A histidine sits in a loop at the edge of this binding site, beside a run of strands lined with small side chains and flanked by arginines. It belongs to the target, a bacterial S-adenosyl-L-methionine hydroxide adenosyltransferase C-terminal domain-containing protein, possibly shown here as a single domain.

Target sequence: MHWSSVREAHGAVAGTVLHVDRFGNLVTSIRAEAFESFGAVSVRLAGRALPFVGTYGDLTPGQAGALVGGSGRLEIAVREGSAAARLRARRGTPVVVSRSSPVRRVRRRP

The starting design is a 72-residue minibinder: STPQEYAVMTALLIVLFEEIIEDPKMPKSEMRKRYKEIVREYRKMYRAGELSPKAVRALRSLMRQVRRKINA

Structure prediction before any mutation:
Amino acid sequence: MHWSSVREAHGAVAGTVLHVDRFGNLVTSIRAEAFESFGAVSVRLAGRALPFVGTYGDLTPGQAGALVGGSGRLEIAVREGSAAARLRARRGTPVVVSRSSPVRRVRRRP
Amino acid sequence: STPQEYAVMTALLIVLFEEIIEDPKMPKSEMRKRYKEIVREYRKMYRAGELSPKAVRALRSLMRQVRRKINA
Repeated sequence: MHWSSVREAHGAVAGTVLHVDRFGNLVTSIRAEAFESFGAVSVRLAGRALPFVGTYGDLTPGQAGALVGGSGRLEIAVREGSAAARLRARRGTPVVVSRSSPVRRVRRRP
Repeated sequence: STPQEYAVMTALLIVLFEEIIEDPKMPKSEMRKRYKEIVREYRKMYRAGELSPKAVRALRSLMRQVRRKINA
């Protein structure tokens, strides 16, 4: 009808971009409540990994990231830019939030 | 179900397989348990015609990677 279903399994929740706001941010169907119990999270937009941050100010200029916006939903933003344009994303683009694993940090060690 | 719902579920299945592949500490019993559950969902979608050819290829490739890790 209006929203894509949100699906959960094994400490992951999936949803979709609902709309692009006037700043170019992506507002998703995933409510903060769906992942608040996860602790640290990993976010993927159409398979692209994004950092999860506390506020927009935690991003560096040009950096893309995910955060809980004023809507109470997961949002994706680019500091000083458009997330929609930068990430080529629009309404319907799939997004997944999963529990962050310490193993992933180990695999990325320098 | 809608095309958006299919895309969402496909993205979820991909992430779930990748979590098995990328976790060096996951016990093989847990890998097998998760693999079975993800494949069950894949089969439901496949049978219902809810997966694009590209999605099928991507998911089957991930299934092979998980099986290799389980059997290593």

Nothing here has been tested at the bench: all structures and effects on binding come from computation.

The binder's first helix lies across the target's strands. Its Gln4 rests on target Gly92, Val8 on Ala14, Gly15 and Thr16, and Ala11 on Pro94. Further along, binder Leu12 covers target Arg7 and Ala14, and Val15 meets Val96. From the second helix, binder Arg34 and Glu37 reach that histidine, His10. Each variant is made from the running best and compared with it, beginning with the starting design.

The first variant changes Leu16 to Pro and Arg34 to Lys, and it ranks lower. Binder Leu16 originally sits against target Ala9, and Arg34 against target His10, but the variant cannot be placed with confidence. Proline lacks the backbone NH that a helix needs, making it the likelier culprit, although the lysine is not tested separately.

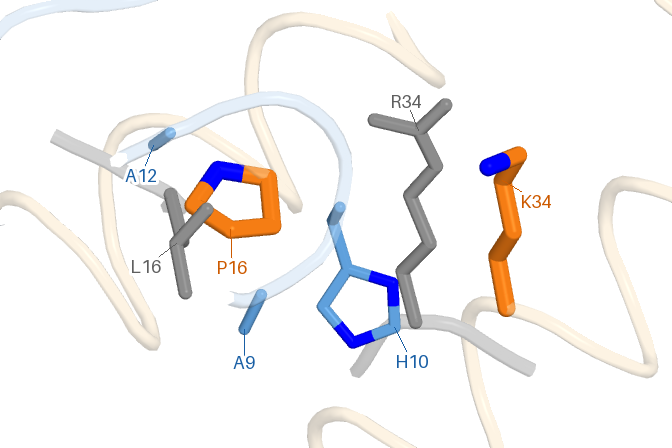
Leu16 to Pro and Arg34 to Lys near target Ala9, His10 and Ala12, with old side chains gray, new ones orange and target residues blue. In every panel, a dashed line is a polar contact in that particular model; the description keeps to bonds found in a majority of the models.

With Met9 to Val and Glu22 to Tyr, the result is a poorer predicted binder. Met9, in the first helix, lies along target Arg7, while binder Glu22 grazes target Arg44, Val103 and Arg104. No reliable pose emerges afterwards. Valine may be too short for the arginine, and tyrosine gives up a negative charge in positive surroundings.

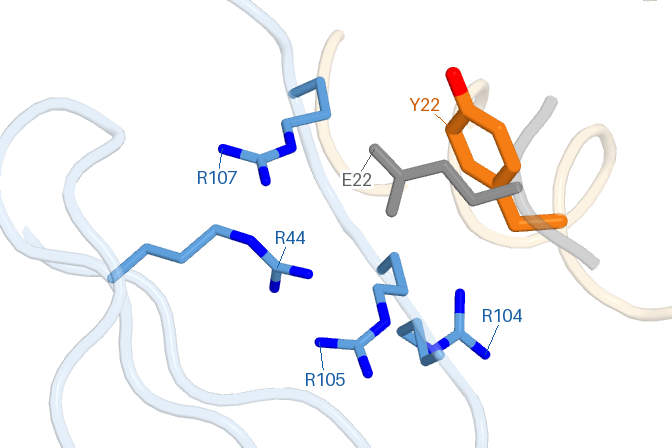
Glu22 to Tyr, with target Arg44, Arg104, Arg105 and Arg107.

Changing Leu12 to Thr and Glu19 to Asp weakens the modelled interaction, and the binder's position becomes uncertain. Threonine offers less nonpolar surface to target Arg7 and Ala14 than leucine does. Aspartate is shorter than binder Glu19, which hydrogen-bonds to target Ser98. Either loss of reach could matter.

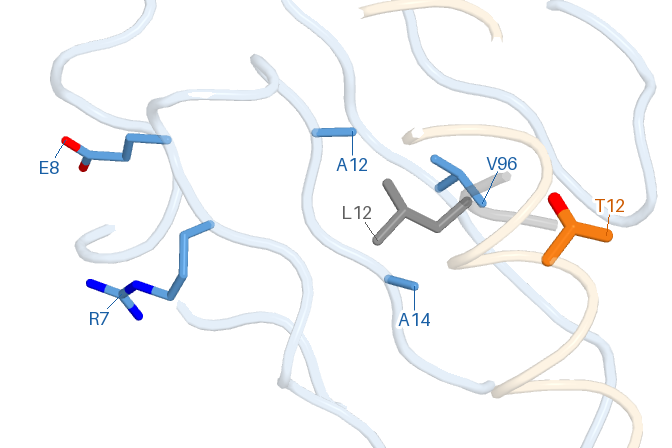
Leu12 to Thr, with target Arg7, Glu8, Ala12, Ala14 and Val96.

The pairing of Met9 to Ser with Asp23 to Glu is predicted to be harmful. The binder's Met9 touches target Arg7 and its loop residue Asp23 touches target Val103, but the variant has no dependable placement. As with valine, shortening position 9 is a plausible cause, though again another replacement comes with it.

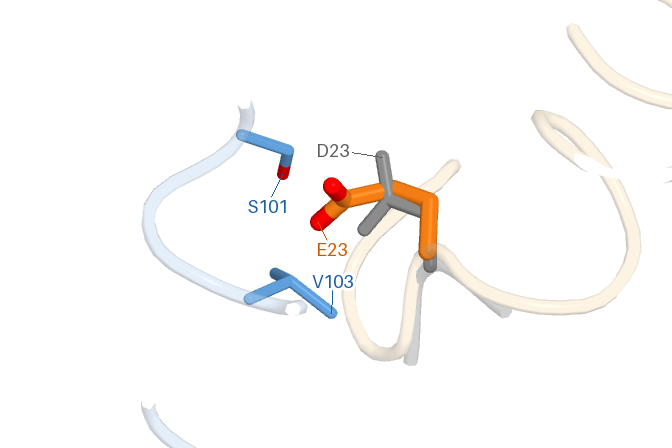
Asp23 to Glu beside target Ser101 and Val103, with the variant laid onto the earlier design's pose.

Ile38 to Asn, on its own, ranks about level with the running best. This second-helix isoleucine has no lasting contact with the target. The asparagine just brushes target His10 and the binder shifts, with no clear predicted gain, so the starting design stays.

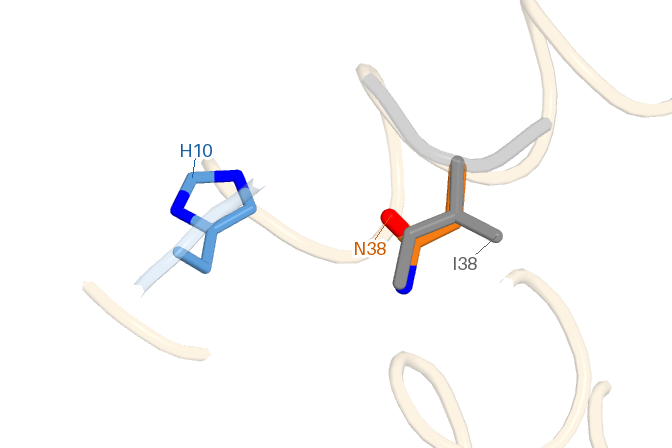
Ile38 to Asn, with target His10.

Next come Glu19 to Gln and Glu41 to Gln, and the modelled interaction gets much stronger. Binder position 19 trades its hydrogen bond to target Ser98 for one to the backbone of target His10. An amide can donate a hydrogen bond, which a charged carboxylate cannot. Position 41, in the second helix, loses a faint contact with target Arg7. The new bond is an attractive explanation, but removing either charge could also help. Both replacements enter the running best.

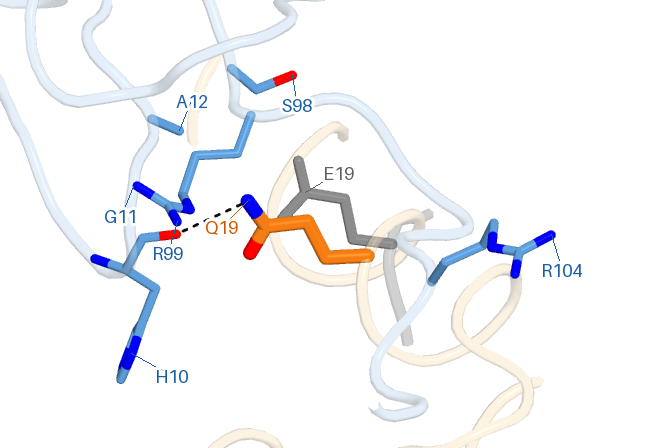
Glu19 to Gln, with target His10, Gly11, Ala12, Ser98, Arg99 and Arg104.

A variant carrying Pro24 to Tyr and Arg34 to Leu ranks far lower. In the binder's loop, tyrosine settles on target Val103, where proline only skimmed target Pro102, and Leu34 still meets target His10. However, the whole binder moves. Its Met9, Leu13 and Leu16 now lie on target Trp3, while the contacts with target Arg7 and Ala9 disappear, as does the hydrogen bond from binder Glu37 to His10. The new packing apparently fails to repay those losses.

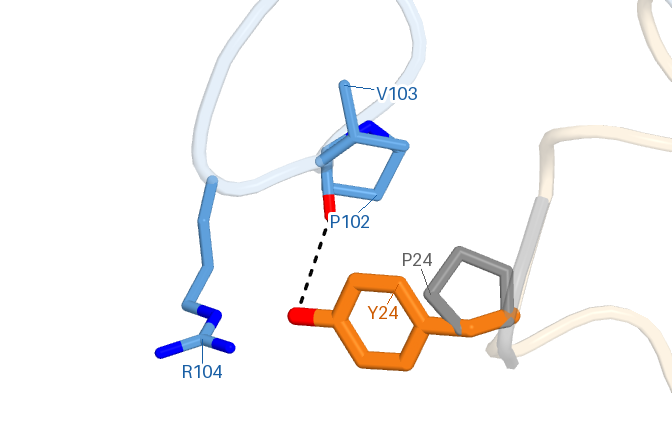
Pro24 to Tyr near target Pro102, Val103 and Arg104, with the old binder laid onto the new pose.

Glu30 to Tyr makes a poorer predicted binder. Both side chains, in the second helix, make only glancing contact with target His10, so the contacts do not explain the drop.

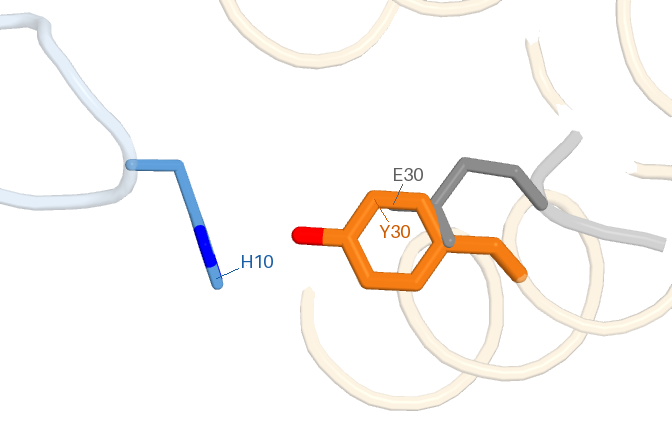
Glu30 to Tyr, with target His10.

When Leu12 to Ile is combined with Glu37 to Asp, the modelled interaction gets much weaker. Binder position 12 keeps target Ala12 and Ala14 and adds Val13, but leaves Arg7 and Glu8. The shorter Asp37 loses the hydrogen bond to target His10. The binder shifts, its Met9 moving from target Arg7 to Trp3 and its Leu16 leaving target Ala9. Both replacements look conservative, yet branching and length can matter as much as chemical class.

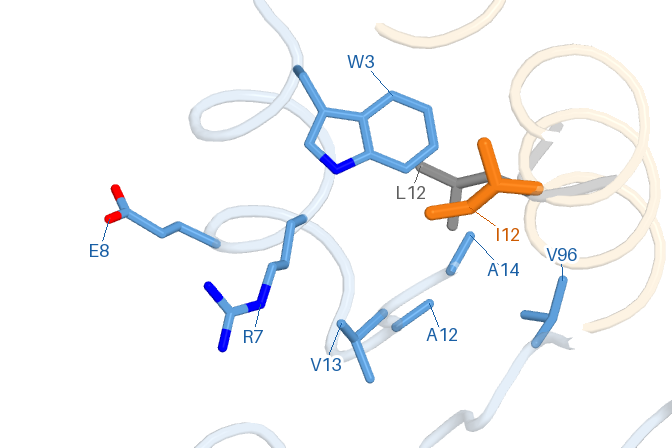
Leu12 to Ile, with target Trp3, Arg7, Glu8, Ala12, Val13, Ala14 and Val96.

Together, Ala7 to Val and Pro24 to Glu are predicted to be very harmful. Binder position 7, in the first helix, rests on target Pro94 before and after, while position 24 goes from grazing target Pro102 to lying against Arg105. These contacts show no obvious defect. Valine may suit the helix less well than alanine, or the loop may need proline's stiffness.

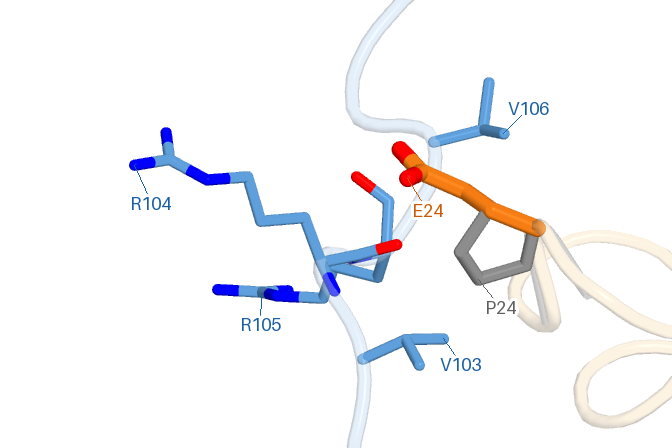
Pro24 to Glu near target Val103, Arg104, Arg105 and Val106, with the old binder laid onto the new pose.

The single replacement Ala11 to Ile ranks far lower. The binder's alanine packs against target Pro94, and with isoleucine there is no trustworthy pose. The helix probably approaches so closely here that a methyl group fits and a large branched side chain does not.

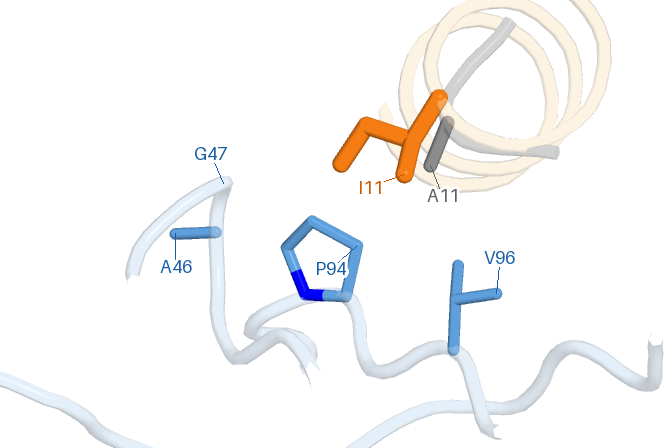
Ala11 to Ile, with target Ala46, Gly47, Pro94 and Val96.

Changing Tyr6 to Gln and Lys25 to Glu gives a better predicted binder. Neither position 6, in the first helix, nor position 25, in the loop, holds a steady target contact before or after. Swapping a positive charge for a negative one may suit the target's arginine-rich tail, but that is an inference, and the glutamine could contribute. Both are carried forward.

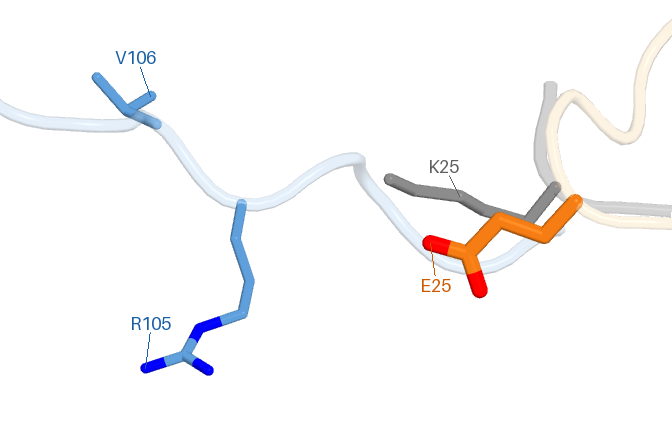
Lys25 to Glu, with target Arg105 and Val106.

With Met9 to Ala and Arg34 to Gln, the design falls far down the ranking. Binder Gln34 stays against target His10 and even hydrogen-bonds to it. Binder Ala9, though, touches target Trp3 instead of Arg7. Binder Val8 gains target Pro94 as binder Ala7 loses it, and Leu16 comes off target Ala9. Every shortening of Met9 has accompanied a decline, which suggests its length matters, although none is isolated.

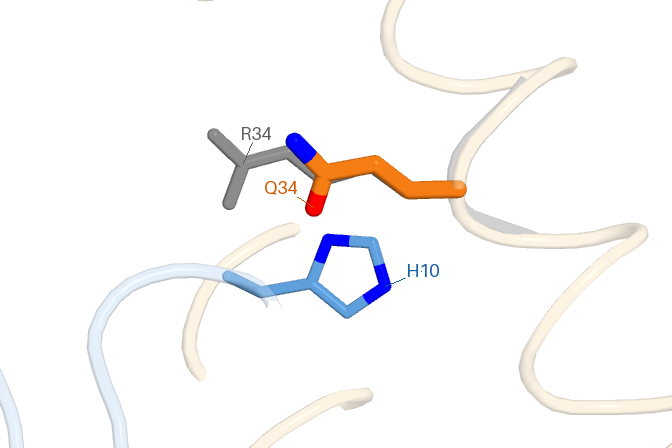
Arg34 to Gln, with target His10.

Glu18 to Gln, made alongside Arg34 to Leu, greatly weakens the modelled interaction. In the first helix, neutral Gln18 cannot keep the salt bridge to target Arg44. Leu34 remains on target His10, but the binder shifts and its second helix picks up target Trp3 and Val6. Contacts from binder Ala7 to target Pro94 and from Leu16 to target Ala9 go, along with Glu37's hydrogen bond. Both Leu34 variants move and lose that bond, hinting that Arg34 helps hold this arrangement.

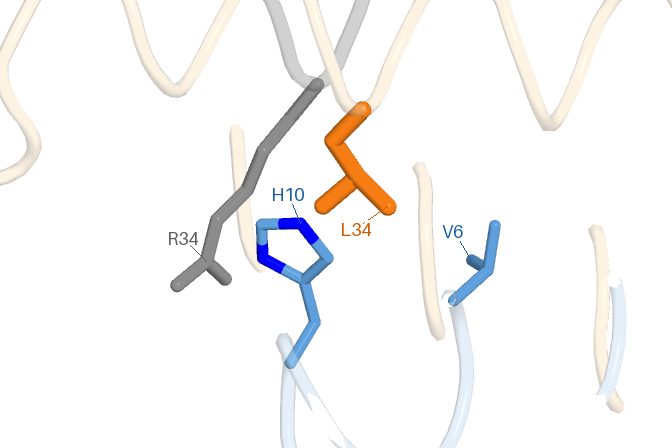
Arg34 to Leu, with target Val6 and His10.

Gln19 to Met is predicted to be helpful. The binder gives up its hydrogen bond to the backbone of target His10, and methionine packs against target Ser98. That bond is therefore dispensable. Glutamate, aspartate, glutamine and methionine together suggest that this position favors a long, uncharged side chain, perhaps because it costs less to remove from water. Met19 joins the running best.

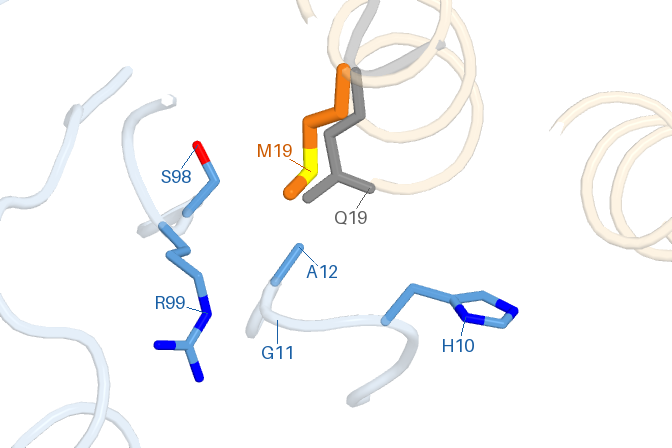
Gln19 to Met, with target His10, Gly11, Ala12, Ser98 and Arg99.

Glu30 to Asn ranks lower. The binder's slight touch on target His10 vanishes, and its Gln41 gains a contact with target Met1. Tyrosine kept that touch and also ranked lower, so the shared cause may be the loss of glutamate's charge, acting on the target or within the binder.

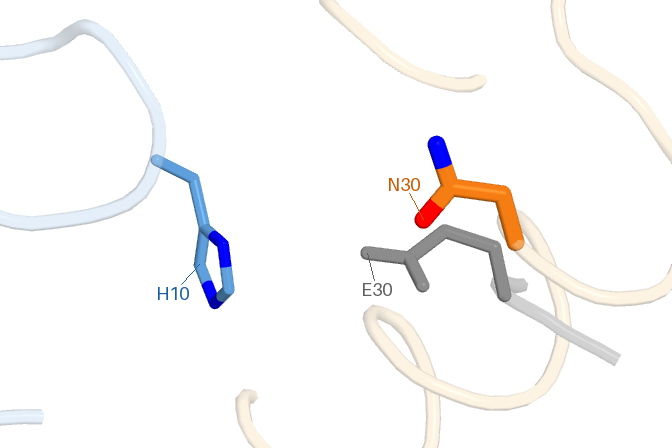
Glu30 to Asn, with target His10.

Combining Leu12 to Tyr with Glu37 to Asp yields a much poorer predicted binder. Tyrosine covers target Arg7, Ala12 and Ala14 just as leucine does, but binder Ala11 loses target Pro94, and binder Leu16 moves from target Ala9 to His10. The ring may prop the helix away from the strands. Asp37 again fails to hydrogen-bond to His10, so the blame cannot be assigned to one replacement.

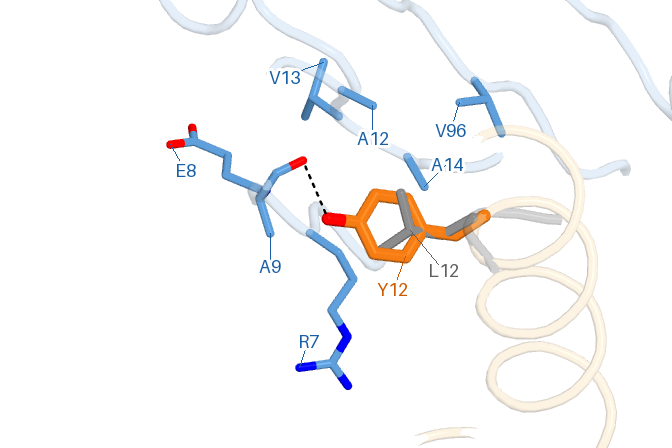
Leu12 to Tyr, with target Arg7, Glu8, Ala9, Ala12, Val13, Ala14 and Val96.

For Glu18 to Phe with Glu25 to Asp, the modelled interaction gets weaker. In the running best, binder Glu25 now forms a salt bridge with target Arg104, and aspartate preserves it. Phenylalanine lies against target Arg44 but cannot pair with its charge, making that lost salt bridge the more likely cause.

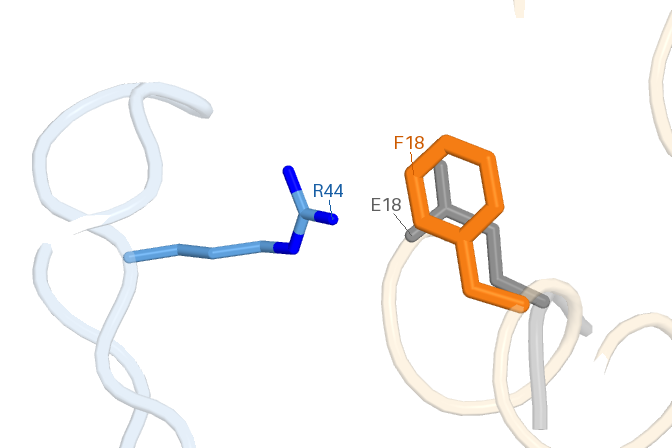
Glu18 to Phe, with target Arg44.

The best design overall carries Tyr6 to Gln, Glu19 to Met, Lys25 to Glu and Glu41 to Gln. It ranks far above the start, and its interface is predicted with confidence.

Final sequence: STPQEQAVMTALLIVLFEMIIEDPEMPKSEMRKRYKEIVRQYRKMYRAGELSPKAVRALRSLMRQVRRKINA

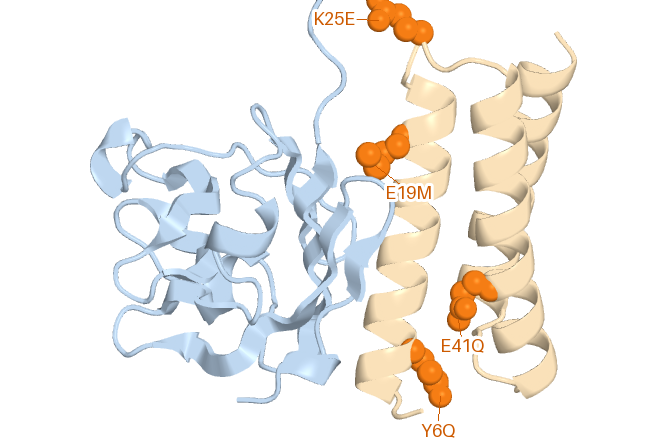
The final complex, with the target pale blue, the binder pale orange and side chains that differ from the start as orange spheres.

The predictions favor a helix fitted closely to this target's strands. Binder Ala7 and Ala11 supply small side chains at target Pro94, while Gln4 and Val8 cover the stretch around target Gly92 and Ala14 to Thr16. Longer nonpolar residues follow: binder Met9 on target Arg7, Leu12 on Arg7, Ala12 and Ala14, Val15 on Val96, and Leu16 on Ala9. Binder position 19 does best with methionine against target Ser98.

Around that core, the predictions favor acidic residues at binder positions 18 and 25, facing target Arg44 and Arg104, and retaining binder Glu30. Target His10 is best served by binder Arg34 and a full-length Glu37. The clearest things to avoid are bulk at binder position 11 and replacing Glu30 with tyrosine or asparagine. Paired replacements also caution against proline in the first helix, shortening Met9 or Glu37, reshaping Leu12, neutralizing Glu18 and replacing Pro24. New contacts with target Trp3 appear only in much poorer predicted binders, at the expense of the fit along the strands.